Substitutions in a minibinder against RNA pseudouridylate synthase

The surface this binder covers on RNA pseudouridylate synthase from Actinomycetes takes in a strand with exposed backbone, a nonpolar patch, and loops and helices rich in arginine and lysine. Every structure and outcome here is computed, and none rests on a binding measurement.

Target sequence: MPPKSPLPPRHGLQAAWVRTPDRDPHNALPWPTMRDFLLDKLGPARDFVDAMLERGEFVDERGRPWTGREVYRPHTFVWFHRELRDEAEVPGELTVIHRDDRIVVLDKPHFLSTIPRGRHVVQSAVVKARRMLDLPELSTAHRLDRGTAGVLLMTTEQRWRAAYHSIFRQPTTRKVYEVVAPVDPRLRFPVRVSSHLTKEVGVLQAERLEREPNAHTDIHLLEERGGWGRYEARPVTGKTHQIRMHFLELGIPLHNDPLYPEVRPTPIDDFSAPLGLLARELHFVDPVDGTERHFVSPRHLPWPTTPAPARDERAE

Starting minibinder, 65 residues: MSRLEKLVDKYPWIGVGGYSAYSMLELYEVPDVDDVADLTDEQKEEIIDDLTEYLDDMGPFAELF

Each round makes one substitution in the best design so far and is judged against that design. A substitution is carried forward only if it improves predicted binding.

1. Binder Leu64, in the C-terminal loop, hydrogen-bonds through its backbone to target Arg82. Is the L64F variant a stronger binder? Result: No, it is predicted to bind about as well. Phe64 has no steady target contact, while binder Asp56 now rests against target Val201. These changes may offset each other, or both may matter little.

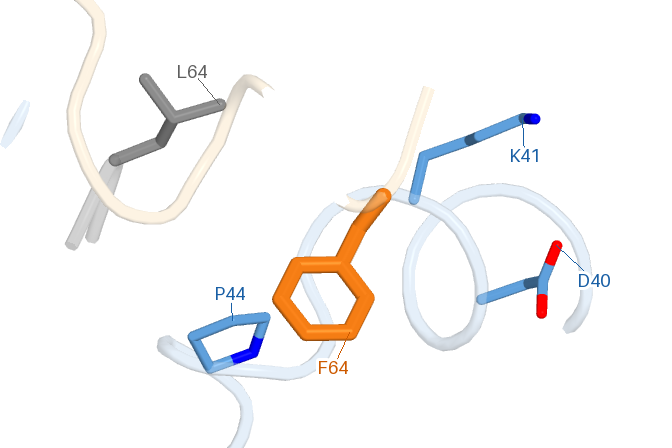
L64F near target Asp40, Lys41 and Pro44, with the old binder laid onto the new pose, the old side chain gray, the new one orange and target residues blue. In every panel, a dashed line is a polar contact in that particular model; a bond that most other predictions lack is treated as absent in the text.

2. Binder Tyr22, in helix 2, lies against target Met1, Pro2, Trp17, Arg19 and Phe77. Should we consider Y22F a downgrade? Result: Yes, a predicted downgrade. The variant cannot be placed reliably on the target, so its contacts are unknown. Only the hydroxyl has been removed, which suggests that this polar tip helps seat the ring.

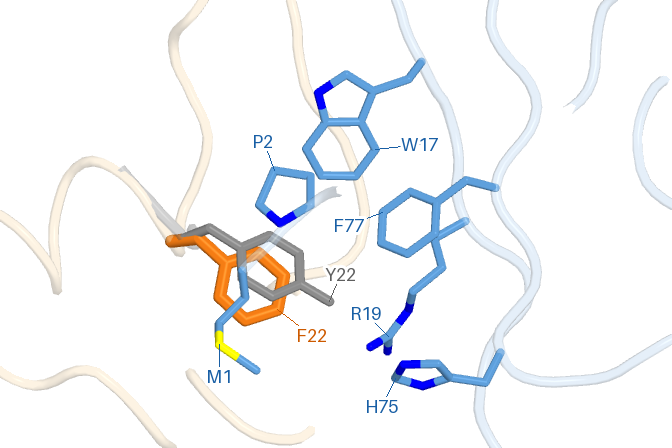
Y22F with target Met1, Pro2, Trp17, Arg19, His75 and Phe77.

3. The binder's last residue, Phe65, sits against target Leu42, Ala45, Phe48, Met52 and Phe80. Does the F65A variant bind less or more avidly? Result: About equally avidly, by prediction. Ala65 only grazes target Leu42. Binder Phe61 gains contact with target Val18, while binder Ile14 and Val16 lose target Val18 and Arg82, respectively. Rearrangement may compensate for the missing ring.

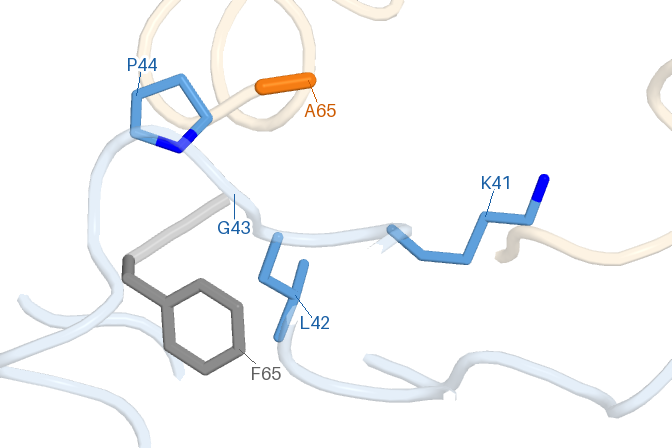
F65A near target Lys41, Leu42, Gly43 and Pro44, with the old binder superimposed on the new pose.

4. Binder Pro12, in a loop, lightly brushes target Trp17 and Arg19. What is your verdict on P12A: tighter, looser or the same? Result: Tighter in the prediction, so P12A is carried forward. Ala12 makes the same faint contacts, and binder Tyr28 loses its hydrogen bond to target His165, so contacts do not explain the gain. Perhaps removing proline's constraint lets the loop settle more easily along the target strand.

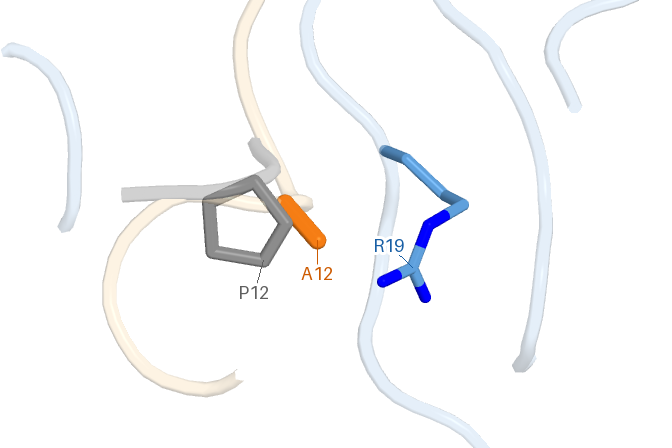
P12A beside target Arg19.

5. Further along that loop, binder Gly15 forms a backbone-to-backbone hydrogen bond with target Trp17. How would you describe the impact of G15N on binding? Result: Most likely negative, as computed. Asn15 keeps the bond and leans on target Trp17, and binder Glu26, Tyr28 and Glu46 gain polar links to target Arg161, His165 and Arg169, respectively. These additions do not explain the decline; the loop may need a backbone shape that glycine adopts more easily.

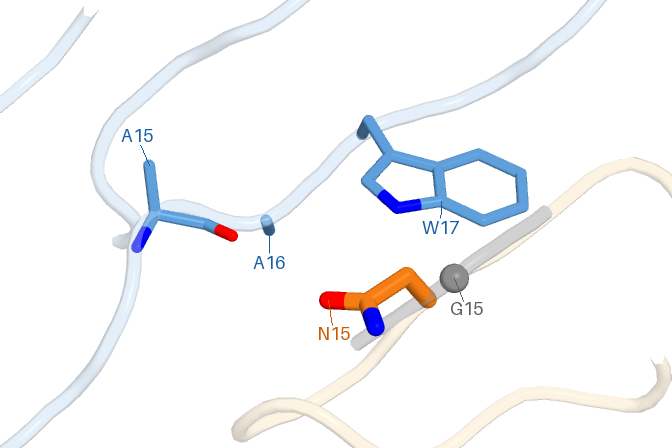
G15N with target Ala15, Ala16 and Trp17.

6. Binder Met58, in helix 4, now has only glancing contact with target Arg117 and Gly118. True or false: M58T would favor binding? Result: False; predicted binding is essentially unaffected. Thr58 just reaches target Gly202. Neither side chain engages the target much, which probably explains the tolerance.

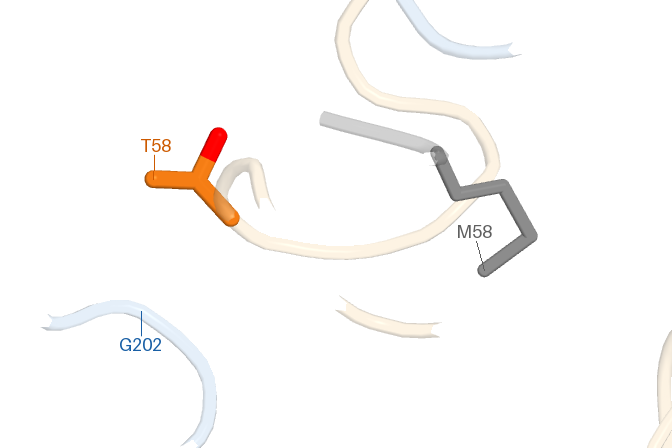
M58T near target Gly202, with the old binder overlaid on the new pose.

7. Binder Ala21, in helix 2, makes no consistent contact with the target. Is the A21V variant a stronger binder? Result: Yes, it is predicted to be stronger, and A21V joins P12A. Val21 has no lasting target contact either, so the interface offers no explanation. The larger nonpolar side chain might improve packing within the binder.

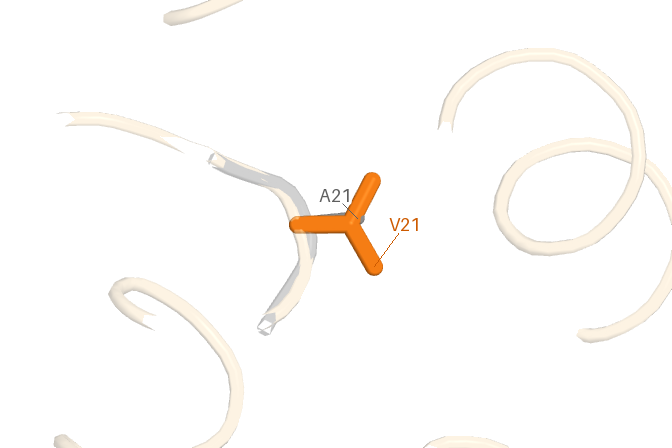
A21V, with no target residue close enough to be drawn.

8. Binder Tyr54, in helix 4, presses against target Ile115. Should Y54L count as a downgrade from the best design so far? Result: No, it is a predicted upgrade, and it is kept. Leu54 only skims target Ile115 and Arg143. Binder Glu29 now meets target Ala162 and binder Asp50 forms a salt bridge with target Arg143, while binder Asp57 loses its packing and salt bridge with target Arg117. The smaller side chain may let the helix settle into a better position.

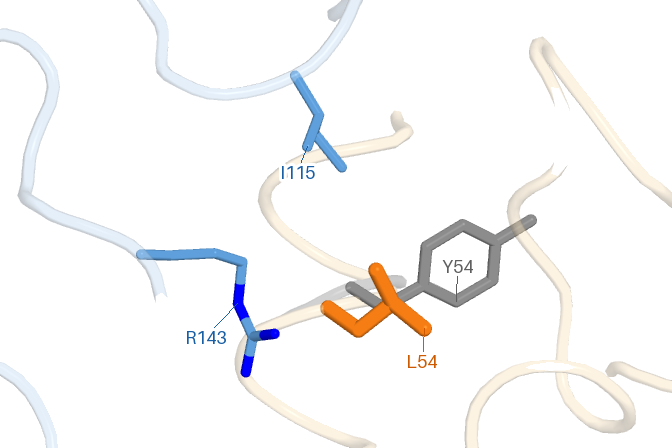
Y54L with target Ile115 and Arg143.

9. Binder Glu53, in helix 4, forms a salt bridge with target Arg143 but lies near the like charge of target Asp145. Does the E53D variant bind less or more avidly? Result: About equally avidly, as modelled. Asp53 keeps the bridge and hydrogen-bonds to target Thr240. Either length of acid seems able to reach the arginine.

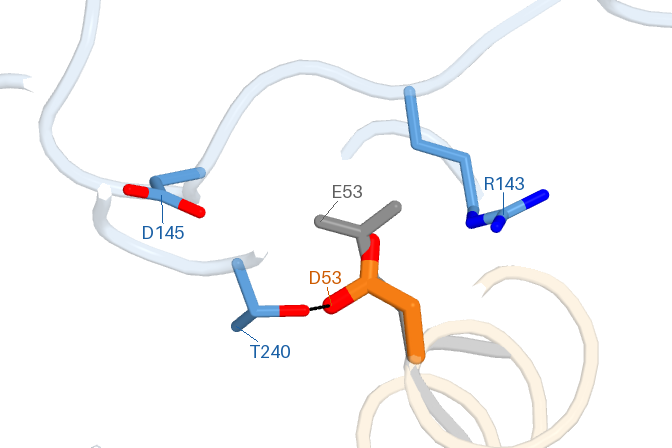
E53D with target Arg143, Asp145 and Thr240.

10. Binder Glu63, in the C-terminal loop, touches target Gly118 and Arg119, pairs with the latter's charge, and hydrogen-bonds through its backbone to target Arg82. Is binding with E63D tighter, looser or the same? Result: Predicted to be about the same. Asp63 retains the Arg82 and Gly118 contacts but loses Arg119, while binder Asp57 regains its bridge to target Arg117. One ion pair may replace another.

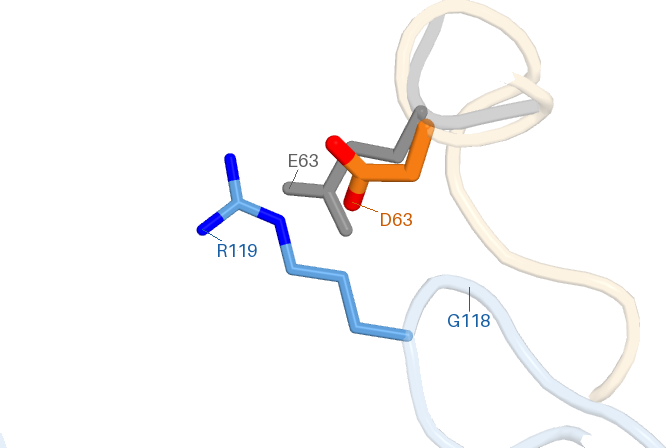
E63D beside target Gly118 and Arg119.

11. Binder Asp50, in helix 4, holds target Arg143 by a salt bridge and a backbone hydrogen bond, and also hydrogen-bonds to target His165. What impact would you expect from D50N? Result: Most likely negligible, according to the prediction. Asn50 keeps only the backbone bond. Binder Tyr28 now bonds to target His165, possibly making up for part of the loss.

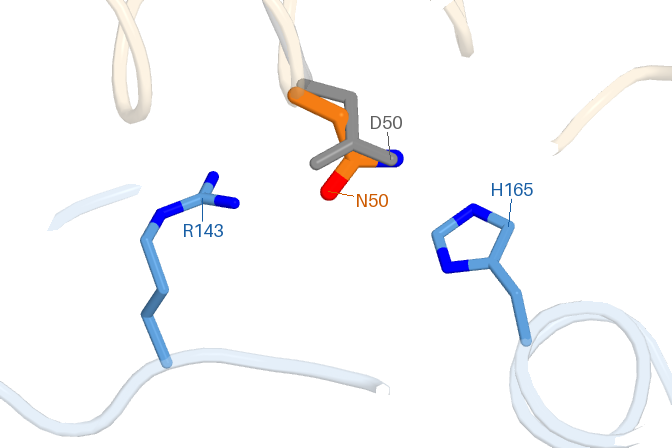
D50N with target Arg143 and His165.

12. Binder Thr52, in helix 4, rests on the target loop at Lys199, Glu200 and Val201. True or false: T52I would favor binding? Result: False; computed binding stays about level. Ile52 covers the same residues, suggesting that either branched side chain fits and the hydroxyl is dispensable.

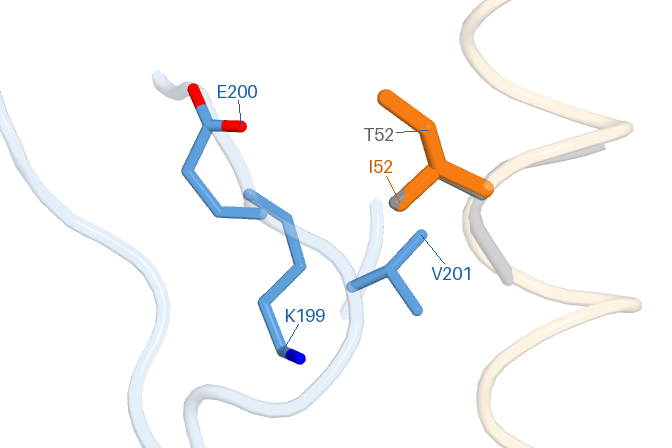
T52I with target Lys199, Glu200 and Val201.

13. Binder Glu26, in helix 2, touches and hydrogen-bonds to target Gln158. Does the charge reversal E26K make a stronger binder? Result: No, it is expected to bind about as well. Lys26 scarcely reaches target Gln158 and Ala162, and binder Glu63 stops packing against target Arg119. The lost hydrogen bond apparently contributes little.

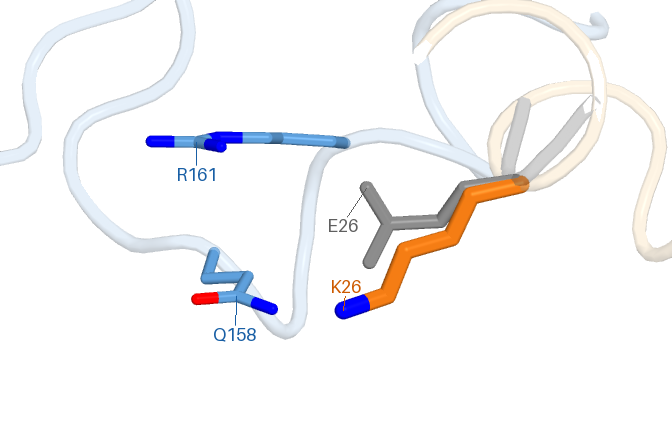
E26K near target Gln158 and Arg161.

14. Binder Leu64 now lies against target Arg82 as well as bonding to it through the backbone. Is L64Y a downgrade? Result: No, the prediction is essentially a lateral move. Tyr64 preserves both contacts, though binder Glu63 loses its backbone bond to target Arg82 and binder Phe65 loses target Met52. Together with round 1, this suggests that an aromatic ring offers no net benefit here.

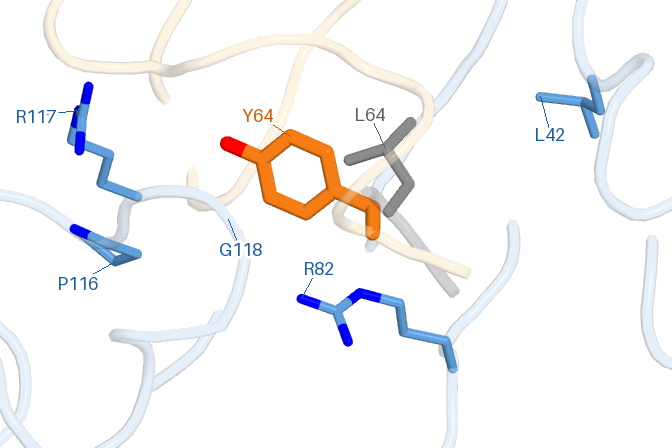
L64Y with target Leu42, Arg82, Pro116, Arg117 and Gly118.

15. Binder Pro60, in the loop after helix 4, grazes target Gly118. Would you say the P60Q variant binds less or more avidly? Result: Predicted binding is about equally avid. Gln60 finds no steady partner on the target, so this position probably adds little to the interface.

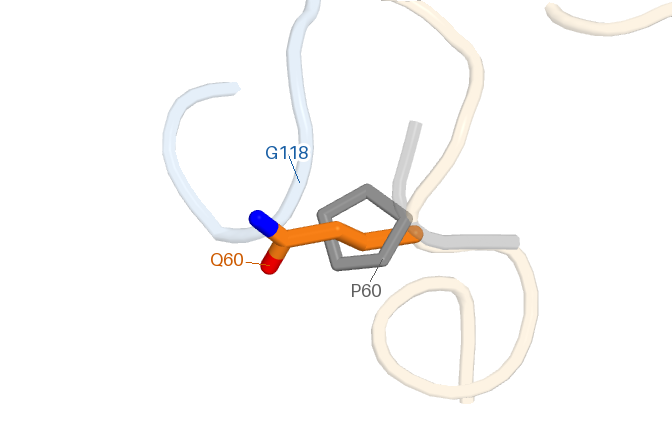
P60Q near target Gly118.

16. Binder Leu27, in helix 2, nestles against target Arg161 and His165. What is the verdict on L27Q: tighter, looser or the same? Result: About the same, as computed. Gln27 keeps His165, loses Arg161 and hydrogen-bonds to the backbone of target Thr140. Binder Tyr19 gains packing with Thr140, while binder Glu63 loses packing with target Arg119. The new polar bond may balance the lost nonpolar contact.

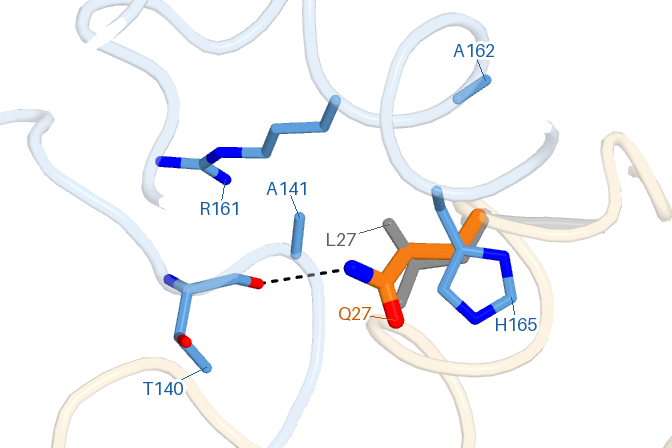
L27Q with target Thr140, Ala141, Arg161, Ala162 and His165.

The best design overall carries P12A, A21V and Y54L. Its interface is confidently modelled, and it is predicted to bind far better than the start.

Final sequence: MSRLEKLVDKYAWIGVGGYSVYSMLELYEVPDVDDVADLTDEQKEEIIDDLTELLDDMGPFAELF

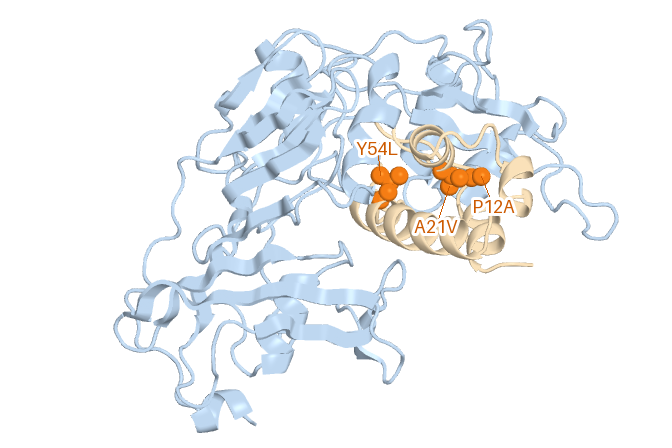
The final complex, with the target pale blue, the binder pale orange and side chains that differ from the start as orange spheres.

What, then, does this target want? The predictions favor a binder whose Trp13 and Gly15 pair backbone to backbone with target Arg19 and Trp17, with binder Tyr22 lying against that tryptophan. Helix 4 presents acids to a basic surface: binder Glu46 meets target Arg169, Asp49 meets target Lys239, Asp56 meets target Lys199, and Asp50, Glu53 and Asp57 surround target Arg143. Binder Phe65 covers the nonpolar patch. Some of these contacts can be spared singly, since removing the ring at 65 or the charge at 50 changes little.

On the binder, the predictions also favor alanine over proline at 12, valine over alanine at 21 and leucine over tyrosine at 54, although the preferred residues hardly touch the target, if at all. Positions 26, 27, 52, 53, 58, 60, 63 and 64 accept the alternatives tried without benefit. The substitutions the predictions advise against are asparagine in place of Gly15 and phenylalanine in place of Tyr22.